Side-chain edits to a minibinder against a bacterial peptidase A2 domain

The target is a bacterial protein containing a peptidase A2 domain.

Target sequence: MPSVNLGIDRTLGPILQAYILPTKYRIDALIKAKLPVPAAELGTFLLDTGASQTCVDPLIISKLGLTPTDFISIQTPSTNGVPAQCGTYDIGIIIGPTIAPSEVLNPILNMSYYCTLNVVEASLSHQGISGLIGRDILEQCILFYNGRVGGFTLSW

The starting design is a 63-residue minibinder with a helix and three strands.

Starting sequence: SEEEELEREMREAEKAAEEFLKKHGFLVPENGGVLVVAWRNFILLFMENEDGEVDVYVIPVAQ

Predicted starting complex, target first:
Amino acid sequence: MPSVNLGIDRTLGPILQAYILPTKYRIDALIKAKLPVPAAELGTFLLDTGASQTCVDPLIISKLGLTPTDFISIQTPSTNGVPAQCGTYDIGIIIGPTIAPSEVLNPILNMSYYCTLNVVEASLSHQGISGLIGRDILEQCILFYNGRVGGFTLSW
Amino acid sequence: SEEEELEREMREAEKAAEEFLKKHGFLVPENGGVLVVAWRNFILLFMENEDGEVDVYVIPVAQ
């Protein structure tokens, strides 16, 4: 079972790096149109069991050239009585080892988690993170949170 | 040039991915027919198409 084992950040909590990219369907469409496929964008994501839906910083979405699939109304303390509109986007996400590049192609050592999902944009860069990984992803995984040693394991 | 070097590296990655498929086949698909492998400065995506064949995509990683 592939996994990552990481330290829990003192300030941010159980964070990991993940790549954000277009969906496989958009990648296929770009190739058919002979358009360039954008480079995968690396971001820092907080594992958040309290979030029902994964969210991604708009700067990453912008770099990938994605267009919204829908808009949803989100009410915050700063928008009490006047909801803010946030875009939703279809993306691909890759979670896995971010170890130094290997000169040897070995699928057992480099197995990553991949899925496509609909995410909400959320401006989180001021908090030092690129987004939240919510239960839409976490229910596909096993999360072991070891606060006694300050580490966690995410397995898929 | 940097462009020529990237093109060379991408061709090397494509060849490595093709040799990997030839040697191992399309392994058990865990992600809806998608296998993801990180190699050097690339992400290799192996995707099953509608015809049941495996397409390979070489995705550079943003530096």

The site on the target comprises a strand surface bearing Tyr19, Leu21, Ala40, Ile94 and Tyr114, a helix bearing Lys24, Ile27 and Asp28, and a largely looped stretch from Pro97 to Ser112. All structures and binding outcomes here are computed predictions, not measurements. Each round edits the reference, the best design so far, and is compared with it.

Round 1 changes Ala38 to Phe in the binder's first strand, where the alanine only grazes target Asn110. Predicted binding is improved, and this design becomes the reference. The ring lies against target Tyr19, Ile94 and Ile99, and binder Ile59 gains contact with target Ile27. Phenylalanine probably covers a nonpolar patch that a methyl group cannot reach.

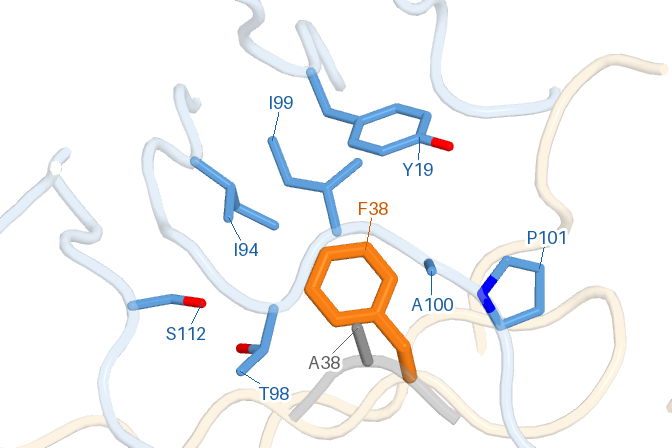
Ala38 to Phe near target Tyr19, Ile94 and Ile99, with the old side chain gray, the new one orange and target residues blue. Throughout, dashed lines are the polar contacts of just the one model drawn; the text follows the consensus of the predictions, so the two can differ.

Round 2 changes Val36 to Gln on the same strand. The valine rests on target Ile94 and Ser112. Predicted affinity is much lower. Glutamine keeps both contacts and forms hydrogen bonds to target Thr98, Ser112 and the backbone of Gly96 and Pro97. These bonds may not repay the cost of stripping water from an amide beside Ile94.

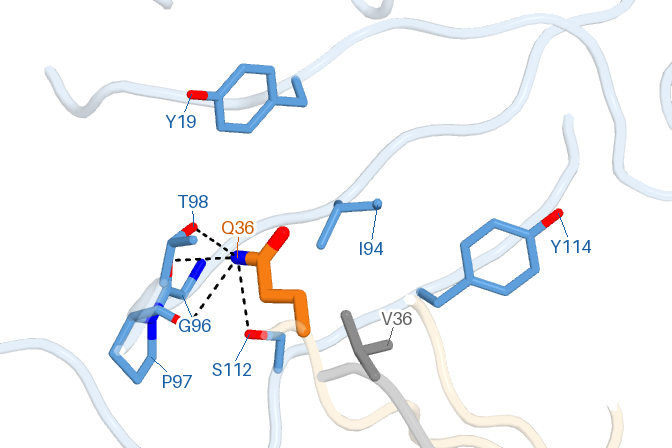
Val36 to Gln among target Ile94, Gly96, Pro97, Thr98 and Ser112.

Round 3 changes Val36 to Ala, again at the contact with target Ile94 and Ser112. The edit is expected to hurt. Alanine reaches only Ile94, and binder Ile59 loses target Ala40. Together with the glutamine result, this suggests a need for both nonpolar character and enough bulk to fill the space.

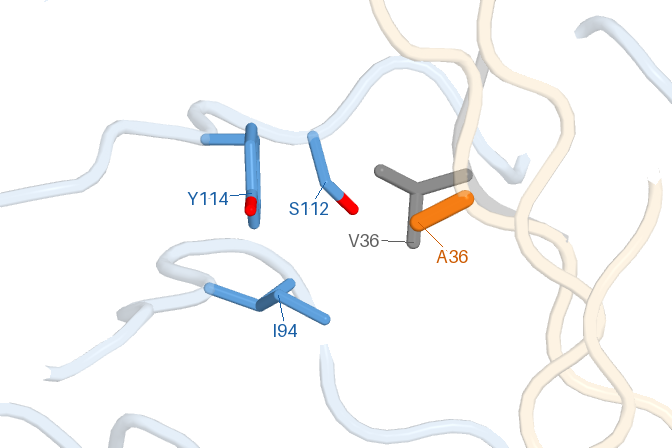
Val36 to Ala beside target Ile94, Ser112 and Tyr114.

Round 4 changes Glu18 to Arg in the helix and Gly25 to Pro in the following loop. Neither original residue has a steady target contact. The design ranks higher, and both edits are carried forward. The new residues also stay off the target, but binder Phe20 gains target Asn106 and binder Leu27 gains target Pro107. Proline may stiffen the loop, or arginine may ease repulsion in the glutamate-rich helix; the contacts do not settle which edit matters.

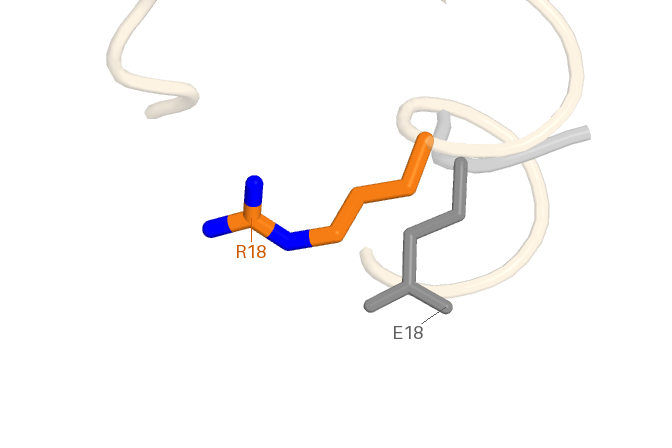
Glu18 to Arg, with no target residue near enough to draw.

Round 5 changes Phe38 to Tyr, Ile43 to Val and Ile59 to Trp, one on each strand. In the reference, Phe38 touches target Tyr19, Ile94, Thr98 and Ile99 and shares a backbone hydrogen bond with Ser102. Ile43 touches target Tyr19 and Ile94, and Ile59 touches target Leu21, Ile27 and Ala40. Predicted binding is sharply reduced. Tyr38 keeps only Tyr19, Val43 hardly reaches Ile94, and Trp59 loses Ala40. Binder Tyr57 also loses target Ile27 and its hydrogen bond to Asp28. The nonpolar center seems sensitive to shape, though no single edit can be blamed.

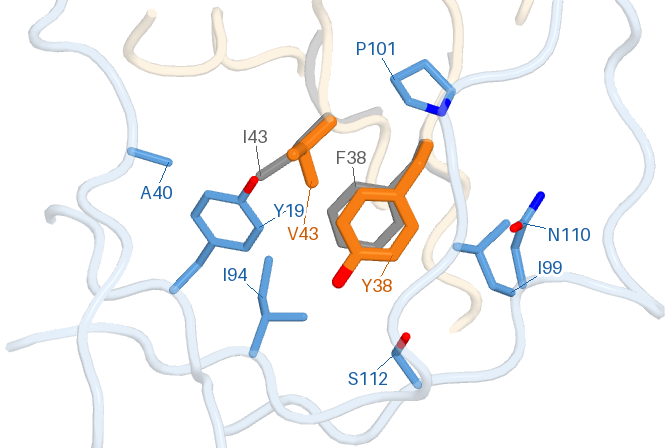
Phe38 to Tyr and Ile43 to Val near target Tyr19, Ala40, Ile94 and Ile99.

Round 6 changes Phe20 to His in the helix and Leu27 to Met in the loop. Phe20 lies on target Leu105, Asn106 and Pro107, and Leu27 on Pro107. This pair ranks lower. Methionine keeps Pro107, but histidine gives up Asn106, and binder His24 loses Pro107. A smaller, more polar ring may cover this stretch less well, although the methionine could also contribute.

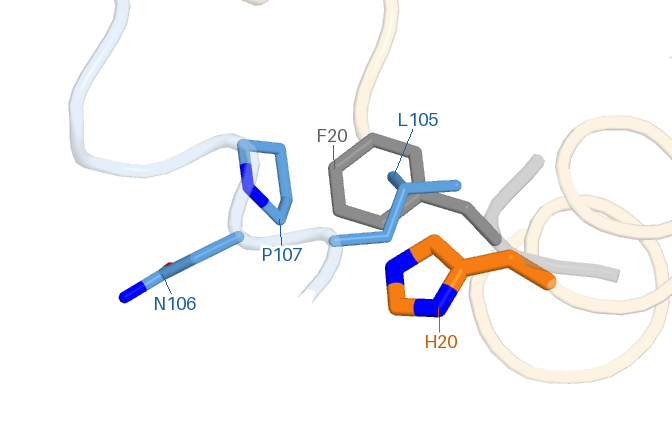
Phe20 to His beside target Leu105, Asn106 and Pro107.

Round 7 changes Phe20 to Tyr and Pro60 to Tyr. Phe20 covers target Leu105 to Pro107, while Pro60, in the third strand, touches target Ala39 and forms a backbone hydrogen bond with Ala40. Predicted affinity is lower. Tyr60 preserves both interactions, whereas Tyr20 loses Asn106. Binder His24 again leaves target Pro107, despite gains at binder Leu35 and Val36. Either the hydroxyl at position 20 or the loss of proline's rigidity could be responsible.

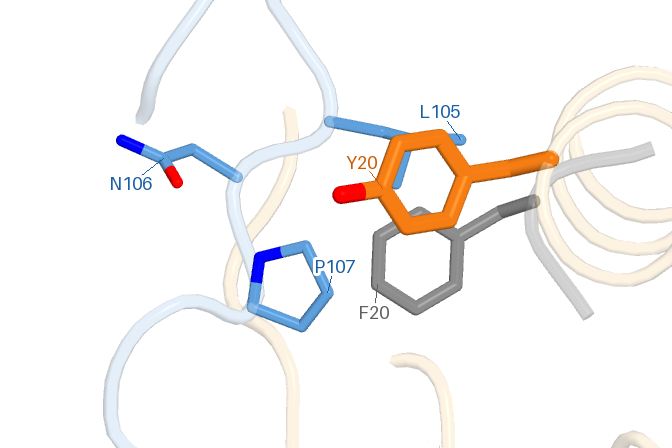
Phe20 to Tyr beside target Leu105, Asn106 and Pro107.

Round 8 changes Phe20 to Met and Val36 to Thr, at the contacts with target Leu105 to Pro107 and with Ile94 and Ser112, respectively. The combination is expected to hurt. The binder shifts on the target, leaving Met20 against target Pro101. Thr36 forms hydrogen bonds to target Ser112 and the Ile99 backbone, but binder Phe38 loses Ile94 and Ile99. As with glutamine, polarity at position 36 may be unwelcome, though here it is not tested alone.

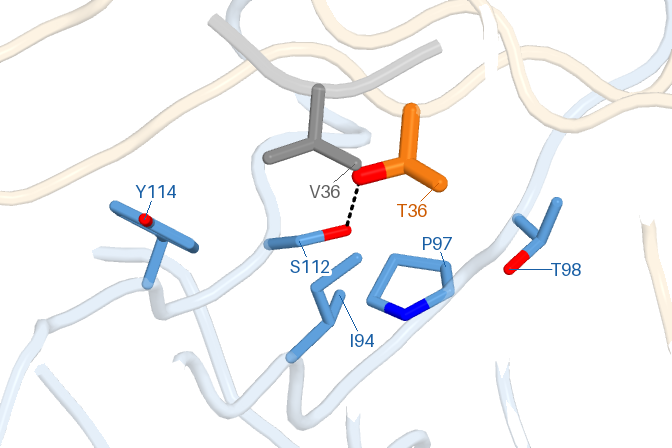
Val36 to Thr near target Ile94, Thr98 and Ser112.

Round 9 changes Phe20 to Leu, at target Leu105 to Pro107, and Leu45 to Phe, where the second strand meets target Tyr114. Predicted binding is reduced. Leu20 misses Asn106. Phe45 keeps Tyr114 and adds target Lys24, but binder Tyr57 loses Lys24 and binder Ile59 loses target Ala40. The larger ring may crowd its neighbors, or leucine may be a poorer cover than phenylalanine.

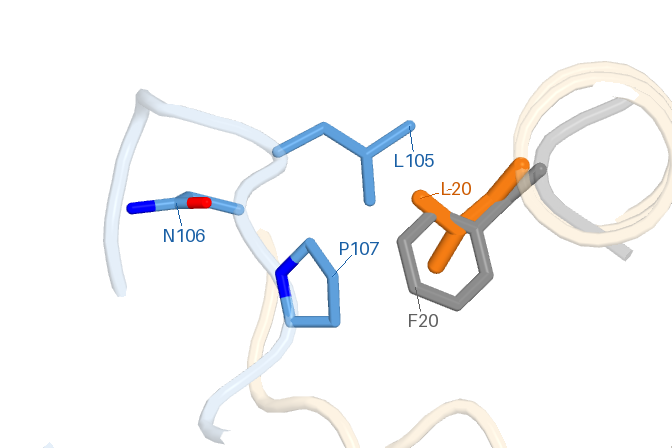
Phe20 to Leu beside target Leu105, Asn106 and Pro107.

Round 10 changes Val56 to Ile at a third-strand position with no steady target contact. Predicted binding is essentially unchanged, and the reference stays. Isoleucine makes no lasting contact either, so the extra carbon apparently adds nothing to the interface.

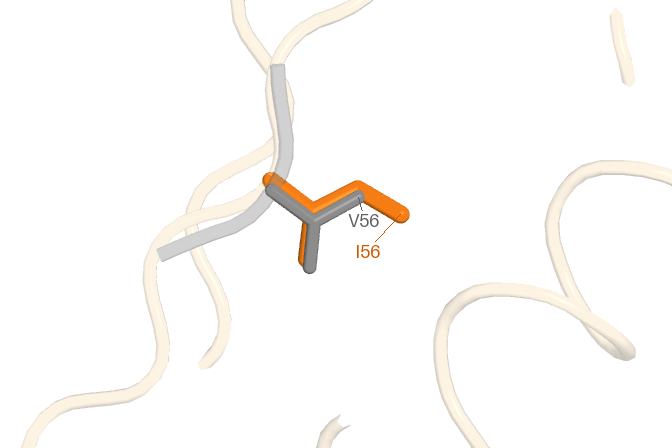
Val56 to Ile, with no target residue within drawing range.

Round 11 changes Ala17 to Ser in the helix, where alanine just brushes target Leu105. The design ranks about level, and the edit is not kept. Serine makes the same glancing contact, probably too marginal for a hydroxyl to matter.

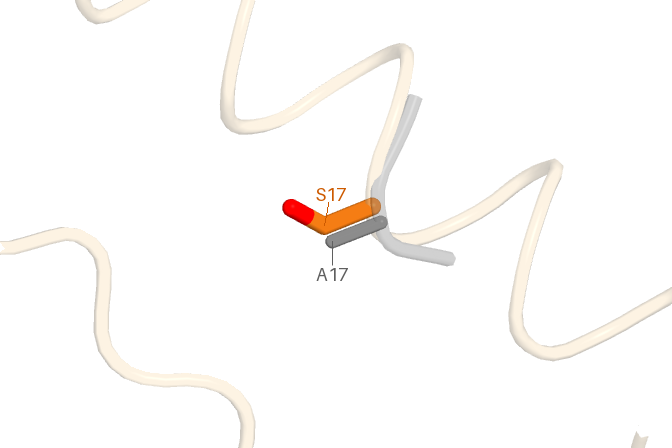
Ala17 to Ser, with no target residue close enough to be shown.

Round 12 changes Arg18 to Glu, Phe38 to Ala and Glu48 to Leu. Only Phe38 has steady target contacts, with Tyr19, Ile94, Thr98, Ile99 and the Ser102 backbone. Predicted affinity falls. Ala38 retains just Ile99, while Glu18 and Leu48 stay clear of the target. Given round 1, removing the ring is the likeliest cause, though the other edits may share in it.

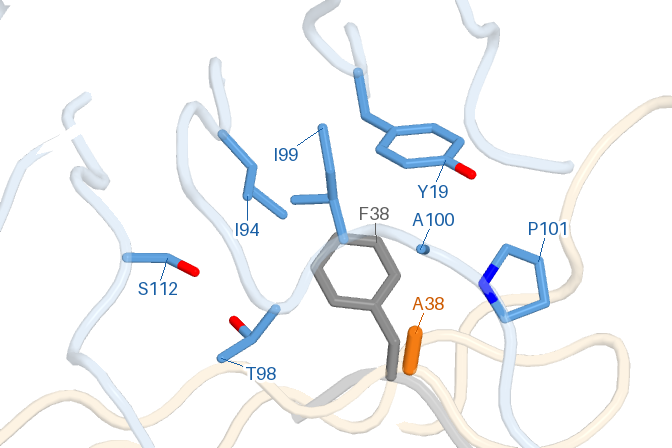
Phe38 to Ala near target Tyr19, Ile94, Thr98 and Ile99.

Round 13 changes Leu27 to Met, Ile43 to Met and Tyr57 to His. Leu27 touches target Pro107, and Ile43 touches target Tyr19 and Ile94. Tyr57, in the third strand, lies along target Lys24, Ile27 and Asp28 and forms a hydrogen bond to Asp28. The result ranks lower. Both methionines keep the old contacts, and His57 keeps the hydrogen bond but loses Ile27. The binder also moves, taking its Phe20 off target Leu105 to Pro107. Thinner nonpolar coverage is a plausible cause, but cannot be assigned to one edit.

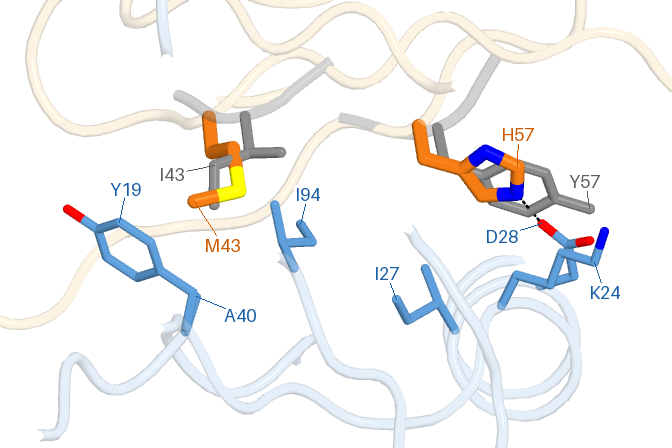
Tyr57 to His and Ile43 to Met near target Tyr19, Lys24, Ile27, Asp28 and Ile94.

Round 14 changes His24 to Tyr in the loop, together with Leu44 to Trp and Glu48 to Arg in the second strand. His24 touches target Pro107, Leu44 skims target Leu105, and Glu48 has no steady partner. The edits are expected to help, and all three enter the reference. Tyr24 now rests on target Leu105 and Trp44 on target Pro101, while Arg48 makes no steady contact. Binder Phe20 trades Leu105 to Pro107 for target Pro101 and Val104, and binder Leu27 gains Val104. The larger rings may enclose this nonpolar stretch more fully, although their separate effects are unknown.

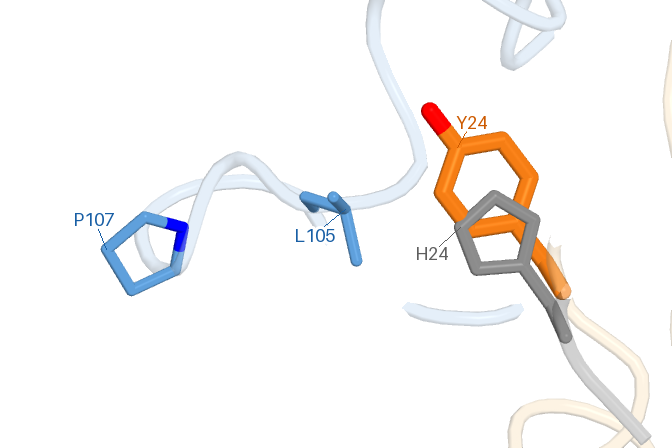
His24 to Tyr beside target Leu105 and Pro107.

Round 15 changes Tyr57 to Asp, at the contact with target Lys24, Ile27 and Asp28. Predicted affinity is lower. Aspartate forms a salt bridge with Lys24, but loses Ile27 and the hydrogen bond, and sits close to the like charge of Asp28. The salt bridge probably cannot offset the repulsion and the missing ring.

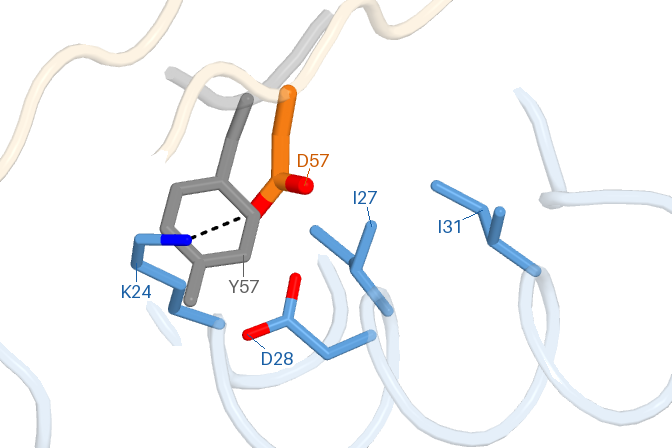
Tyr57 to Asp near target Lys24, Ile27, Asp28 and Ile31.

Round 16 changes Val36 to Ala, Phe38 to Gln and Ile59 to Glu. Val36 touches target Ile94 and Ser112, Phe38 now touches target Tyr19 and Thr98 and bonds to the Ile99 backbone, and Ile59 touches target Leu21, Ile27 and Ala40. Predicted binding is greatly reduced. The binder cannot be placed reliably, so no new contacts can be described. Shrinking one nonpolar anchor and making the others polar likely removes too much of the interface.

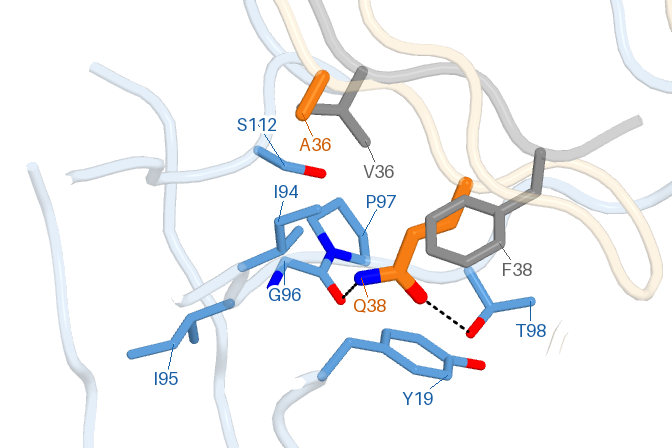
Phe38 to Gln and Val36 to Ala, with target Tyr19, Ile94, Thr98 and Ser112.

Round 17 changes Phe26 to Met in the loop and Trp39 to Phe in the first strand. Phe26 makes slight contact with target Leu105, and Trp39 rests on target Pro101. The design ranks far lower. Phe39 keeps Pro101, and Met26 has no steady partner. Farther away, binder Leu45 loses target Tyr114, and binder Ile59 loses target Leu21 and Ala40. The local changes do not explain so large a drop; the original rings may help support the binder's own fold.

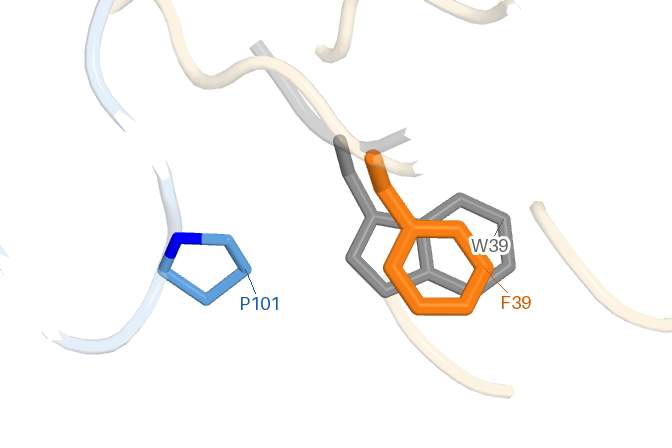
Trp39 to Phe beside target Pro101.

The best design overall is that of round 14, which ranks far above the start and has a confidently predicted interface. It carries Glu18 to Arg, His24 to Tyr, Gly25 to Pro, Ala38 to Phe, Leu44 to Trp and Glu48 to Arg.

Final sequence: SEEEELEREMREAEKAAREFLKKYPFLVPENGGVLVVFWRNFIWLFMRNEDGEVDVYVIPVAQ

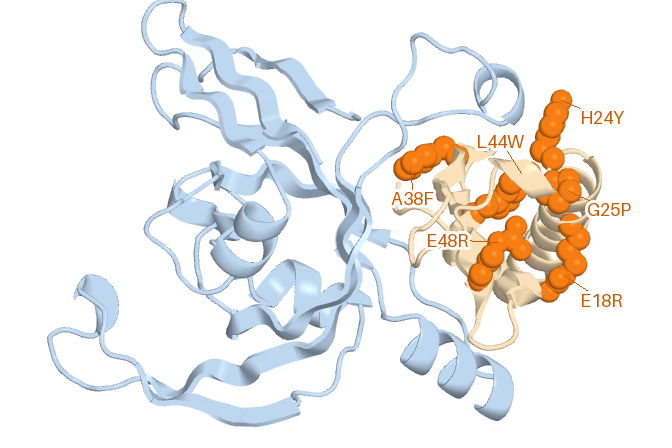
The final complex, with the target pale blue, the binder pale orange and side chains that differ from the start as orange spheres.

The predictions favor a closely fitted nonpolar strand face against this target. The clearest evidence is for phenylalanine at binder position 38, over target Tyr19, and valine at 36, against target Ile94. Tyrosine suits position 57, where it both covers target Ile27 and forms a hydrogen bond to Asp28. Combined edits also support keeping isoleucine at 43, on target Tyr19 and Ile94, and at 59, on target Leu21, Ile27 and Ala40. Binder Pro60 and Ala62 add backbone hydrogen bonds to Ala40.

Around target Pro101, Val104 and Leu105, the predictions favor large, mostly aromatic side chains: binder Phe20, Tyr24, Leu27, Trp39 and Trp44, with Phe26 retained nearby, although none was tested alone. They argue against small or polar residues at binder positions 36 and 38, an acid next to target Asp28, and giving up nonpolar packing in exchange for hydrogen bonds or a salt bridge.